# Mutating a minibinder against an archaeal DUF4443 protein

The target is a DUF4443 domain-containing protein from Archaea.

Target sequence: MERLAESKVVSVTETGVQLSKLGKQSLHKLLRQLSIKKILPLPESDLVIGSAAMSIHVIGAYRPGMTGVPQRDEAIKAGAEGTITVAAMGRKLVIPPDNKNLAVLAPRENARLREGFEPSDKDLVVIGFGKDSSRALAGALAAVLSLQER

Starting binder sequence: DELAEIFRRMKEAQEEFKERLEEIEESGDEEERRLRRRIQRLFLAHLLVFLVMLQIRSEEGEDDDEELVKELREFFERSMELFDRIYEALRRSQ

All structures, and the effect of each mutation, are inferred from computer predictions rather than measured.

## Binder helix 2 and the loop beyond it

What does valine in place of Leu47 do in the binder's helix 2?

Result: Predicted affinity is essentially unchanged, so the starting design remains the template, the best design so far. Leu47 only grazes target Met1, and the shorter valine makes no consistent contact, so there is probably little to lose. Binder Arg78 also gives up its salt bridge to target Asp132, at no apparent cost.

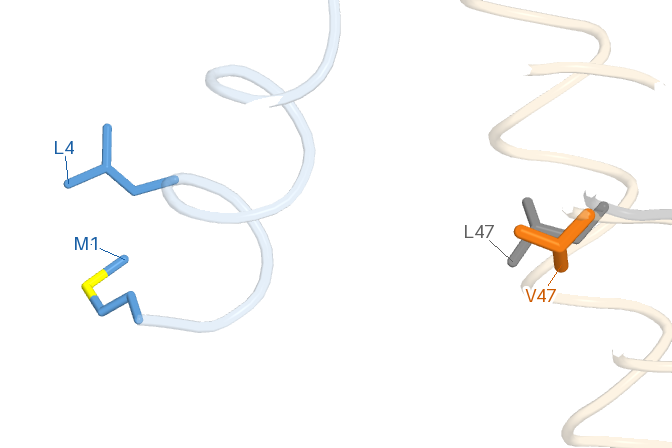
Valine in place of Leu47 near target Met1 and Leu4, with the old side chain gray, the new one orange and target residues blue. Here and below, any dashes link polar atoms that lie close in one sampled model; the text goes by what most predictions agree on, which may be fewer bonds.

How does the binder fare with leucine in place of Gln55, later in that helix?

Result: It scores below the template. Gln55 rests against target Leu19 and Leu27. Leucine keeps both and reaches target Lys24, while binder Phe7 picks up target Val10. The contacts do not explain the decline, but they show that added hydrophobic packing is no guarantee of improvement.

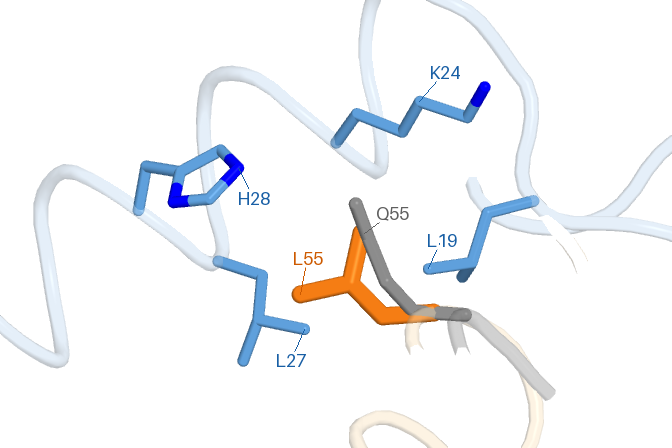
Leucine in place of Gln55, with target Leu19, Lys24, Leu27 and His28.

What happens with serine in place of Asp63, in the binder loop after helix 2?

Result: The variant scores level with the template, which is kept. Asp63 brushes target Thr15, and serine has no lasting partner. A negative charge at this edge of the interface seems to matter little.

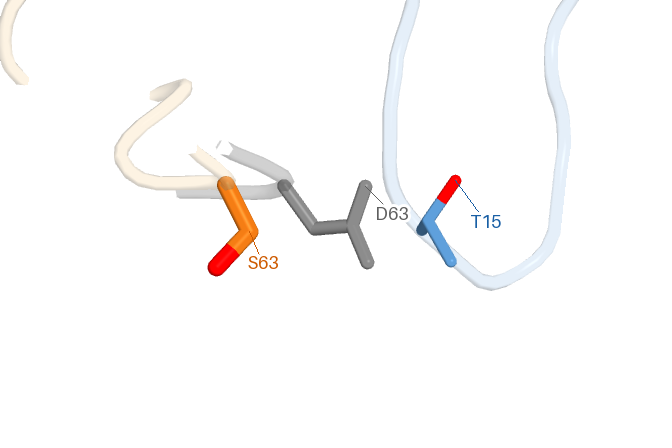
Serine in place of Asp63, beside target Thr15.

What is the effect of glutamate in place of Leu48, midway along binder helix 2?

Result: Predicted affinity decreases sharply. Leu48 packs against target Leu141, whereas the variant cannot be placed on the target with confidence, so its contacts are unknown. A likely reason is the cost of stripping water from a charged group and setting it against a hydrophobic surface.

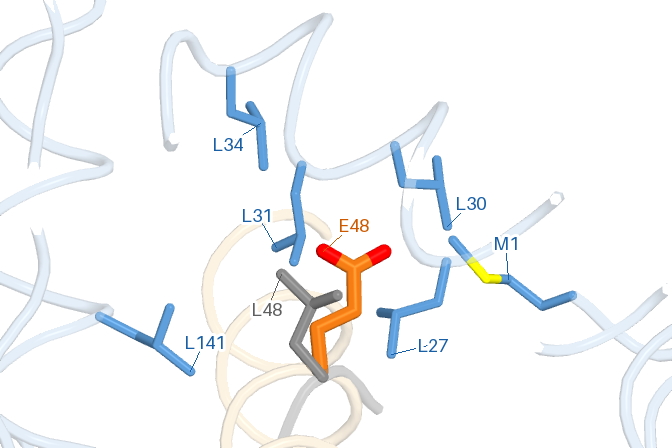
Glutamate in place of Leu48, laid onto the earlier design's pose, with target Met1, Leu27, Leu30, Leu31, Leu34 and Leu141.

## Around the target helix that begins at Ser133

What does glutamate in place of Arg78 do in binder helix 3?

Result: The charge reversal leaves predicted affinity about the same, and the template stands. Arg78 forms a salt bridge with target Asp132 and a hydrogen bond with Ser134, but lies against the like-charged Arg135. Glutamate pairs instead with target Lys131 and Arg135. Because this patch offers both charges, one set of interactions probably compensates for the other.

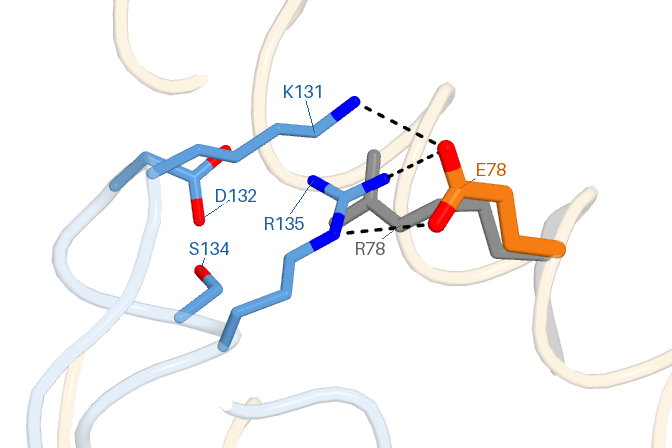
Glutamate in place of Arg78, with target Lys131, Asp132, Ser134 and Arg135.

How does tyrosine in place of Val52 affect binder helix 2?

Result: It is expected to hurt a great deal. Val52 nestles among target Leu27, Ile39 and Leu137. Tyrosine keeps the latter two but trades Leu27 for target Met54, and binder Glu71 loses hydrogen bonds to target Ser133 and Ser134. The ring may be too large for this hydrophobic site, displacing nearby parts of the interface.

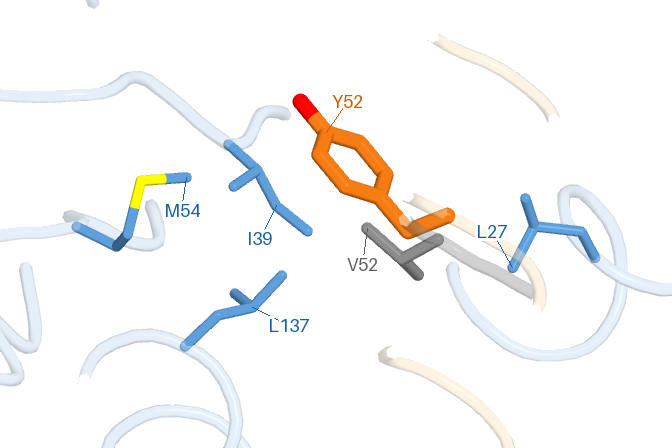
Tyrosine in place of Val52, with target Leu27, Ile39, Met54 and Leu137.

What follows from arginine in place of Glu71, in binder helix 3?

Result: The variant scores far below the template. Glu71 hydrogen-bonds to the backbone of target Ser133 and Ser134 and to the Ser134 side chain. Arginine merely skims Ser133, and binder Arg78 loses its salt bridge to target Asp132. A carboxylate is well suited to the exposed backbone NH groups at the start of a helix, which probably outweighs Glu71's closeness to the negative Asp132.

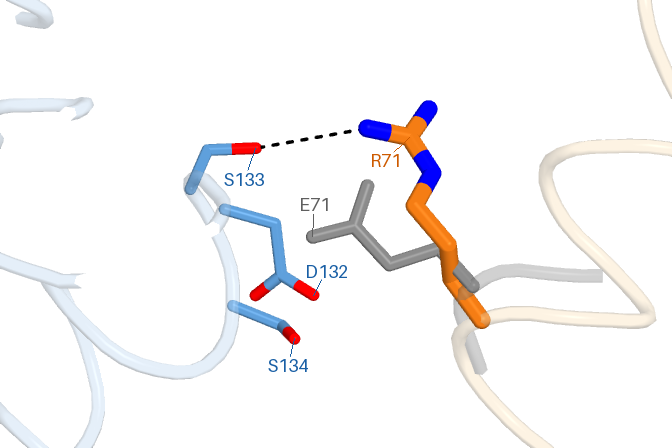
Arginine in place of Glu71, with target Asp132, Ser133 and Ser134.

## The target's N-terminal region

What does valine in place of Leu54 do in binder helix 2?

Result: Predicted affinity increases, and the Val54 design becomes the template. Leu54 packs against target Leu19, while valine contacts both Gln18 and Leu19 on that strand. Elsewhere, binder Leu44 gains target Leu30, binder Val52 loses target Leu27, and binder Arg57 drops its hydrogen bond to the backbone of target Val17. The smaller side chain may let the helix settle better against the strand.

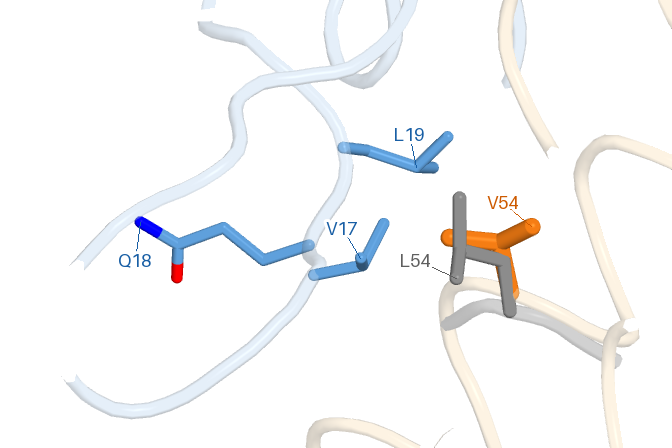
Valine in place of Leu54, with target Val17, Gln18 and Leu19.

How does the binder respond to aspartate in place of Phe7, in helix 1?

Result: Predicted affinity falls steeply. In the template, Phe7 lies against target Val9; aspartate makes only glancing contact with Val9 and its neighbour Ser7. Farther away, binder Arg78 loses its bonds to target Asp132 and Ser134. Exchanging an aromatic ring for a small charged group probably removes hydrophobic packing, and may also disturb how the binder's helices sit together.

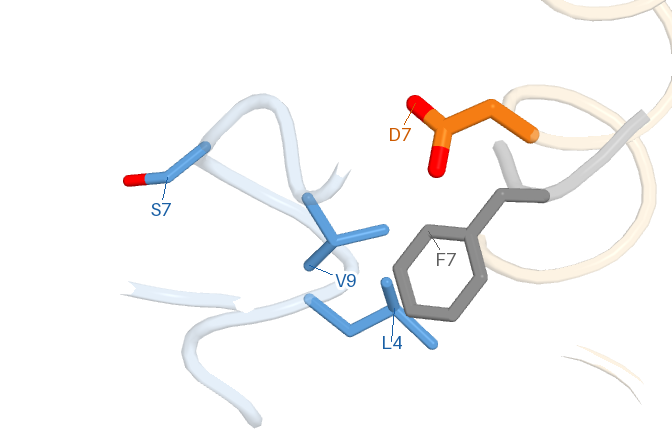
Aspartate in place of Phe7, with target Leu4, Ser7 and Val9.

## Along the length of binder helix 2

What happens with tyrosine in place of the binder's Val49?

Result: The design scores well below the template, by a large margin. Val49 fits against target Ser134, Leu137 and Ala138. Tyrosine adds a hydrogen bond to Ser134 and reaches Leu141, but leaves Ala138. Binder Arg41 also loses its salt bridge to target Glu74, and binder Met53 lifts off target Ser133. The bulky ring probably pries apart closely packed helices, which a new hydrogen bond cannot offset.

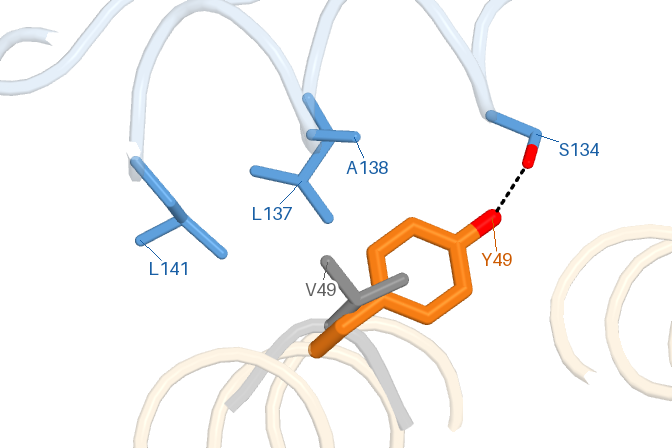
Tyrosine in place of Val49, with target Ser134, Leu137, Ala138 and Leu141.

What is the effect of glutamate in place of the binder's Arg38?

Result: This mutation is expected to hurt. Arg38 leans on target Lys77 and hydrogen-bonds to its backbone. Glutamate does neither and sits close to target Glu74. Repulsion between the two carboxylates is a plausible cause.

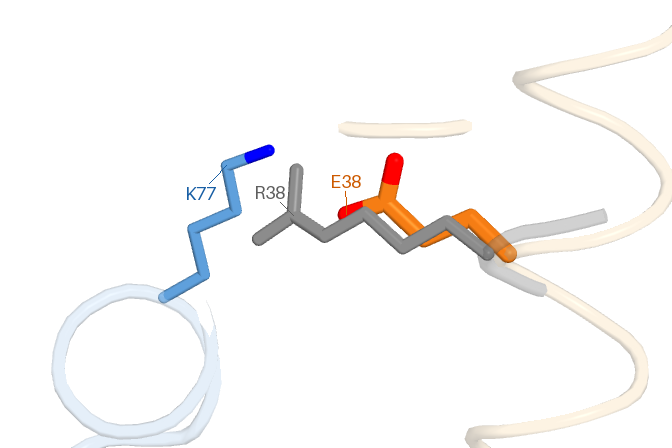
Glutamate in place of Arg38, beside target Lys77.

How does isoleucine in place of the binder's Leu51 compare?

Result: Predicted affinity decreases. Leu51 packs against target Leu27, and isoleucine adds target Leu4, Val9 and Leu19. However, binder Leu44 loses target Leu30 and Leu34, and binder Arg38 loses its hydrogen bond to the backbone of target Lys77. Branching nearer the backbone may shift the helix, gaining local contacts at the expense of others.

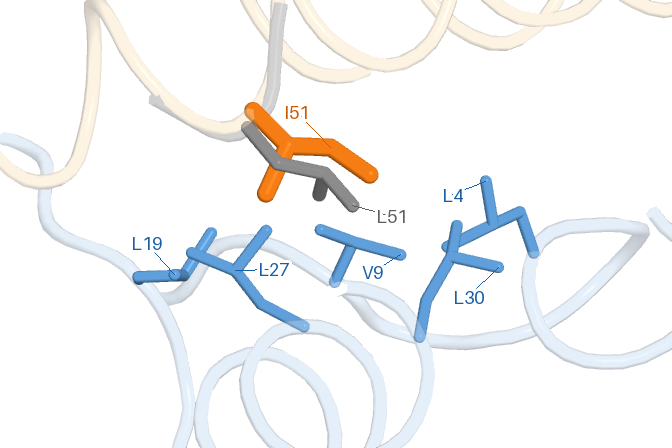
Isoleucine in place of Leu51, with target Leu4, Val9, Leu19, Leu27 and Leu30.

What does tyrosine in place of the binder's Arg38 do?

Result: The variant scores on a par with the template, so Arg38 stays. Tyrosine gives up the packing and hydrogen bond with target Lys77, touching target Glu74, Lys77 and Ala78 only lightly. Since those interactions seem dispensable, the earlier decline with glutamate more likely comes from its negative charge.

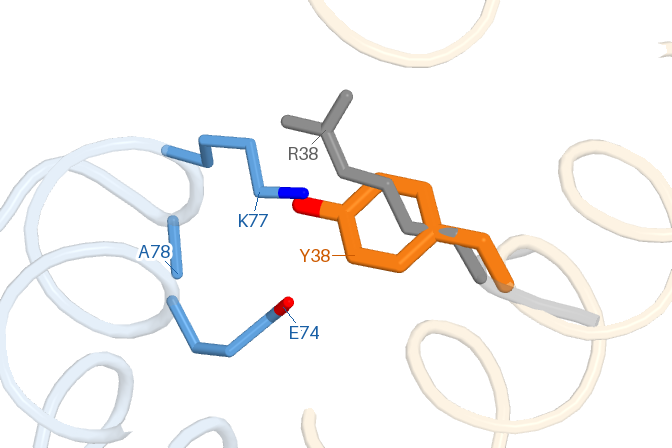
Tyrosine in place of Arg38, with target Glu74, Lys77 and Ala78.

What comes of arginine in place of the binder's Met53?

Result: It scores above the template, and the design with Val54 and Arg53 takes over that role. Arginine keeps methionine's packing against target Ser133 and Leu137 and adds a hydrogen bond to Ser134. Its hydrocarbon stem and polar tip plausibly suit this border between hydrophobic and polar surface. Other shifts may contribute: binder Arg38 trades its hydrogen bond to target Lys77 for a salt bridge with target Glu74, and binder Leu47 gains target Leu30. Binder Glu71, meanwhile, loses its bond to the backbone of target Ser133.

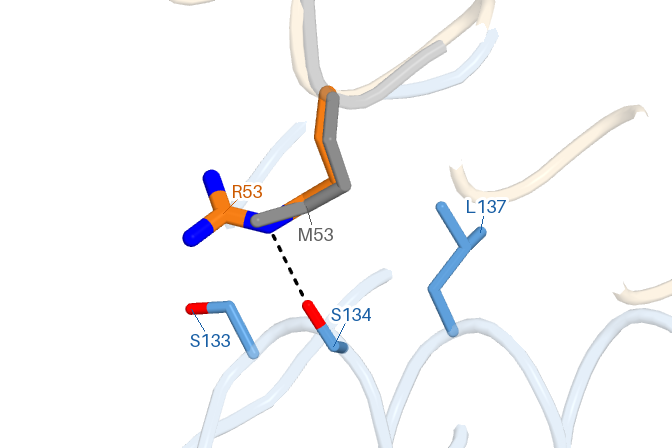
Arginine in place of Met53, with target Ser133, Ser134 and Leu137.

How does the binder fare with alanine in place of Ser58?

Result: Predicted affinity holds steady, and the mutation is not carried forward. Ser58 rests against target Gln18, which alanine only just reaches. The hydroxyl and the closer contact appear to contribute little.

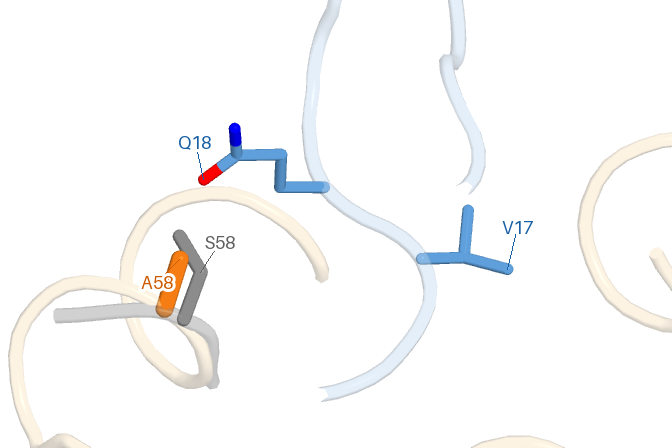
Alanine in place of Ser58, with target Val17 and Gln18.

## The interface as a whole

The best design carries valine in place of Leu54 and arginine in place of Met53. It scores far above the starting design, and its interface is predicted with confidence.

Final binder sequence: DELAEIFRRMKEAQEEFKERLEEIEESGDEEERRLRRRIQRLFLAHLLVFLVRVQIRSEEGEDDDEELVKELREFFERSMELFDRIYEALRRSQ

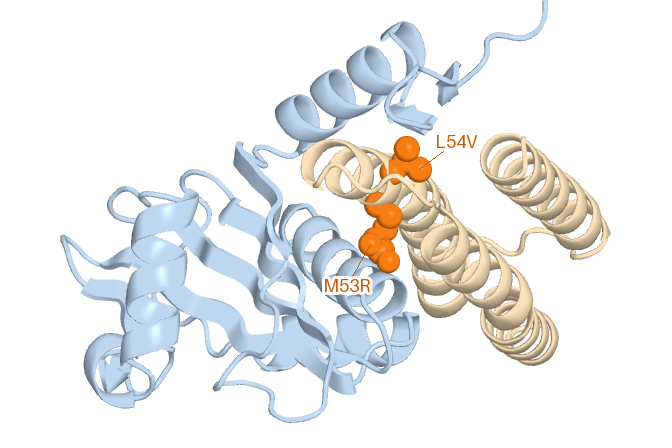
The final complex, with the target pale blue, the binder pale orange and the side chains at the mutated positions 53 and 54 as orange spheres.

The predictions favor a closely fitted hydrophobic face on binder helix 2: Leu48 against target Leu30 and Leu141, Leu51 against target Leu27, and compact valines at binder positions 49 and 52 beside target Leu137. Valine also suits binder position 54, against target Gln18 and Leu19, while binder Phe7 covers target Val9.

Around that face, the predictions favor polar side chains. Binder Glu71 accepts hydrogen bonds at target Ser134, binder Arg53 packs and hydrogen-bonds nearby, and glutamine is preferred to leucine at binder position 55. Binder positions 47, 58, 63 and 78 tolerate the substitutions tried.

The changes predicted to cost most are acidic residues at binder positions 7 and 48, tyrosine at 49 or 52, and arginine at 71. Glutamate at 38, isoleucine at 51 and leucine at 55 carry smaller but clear predicted penalties.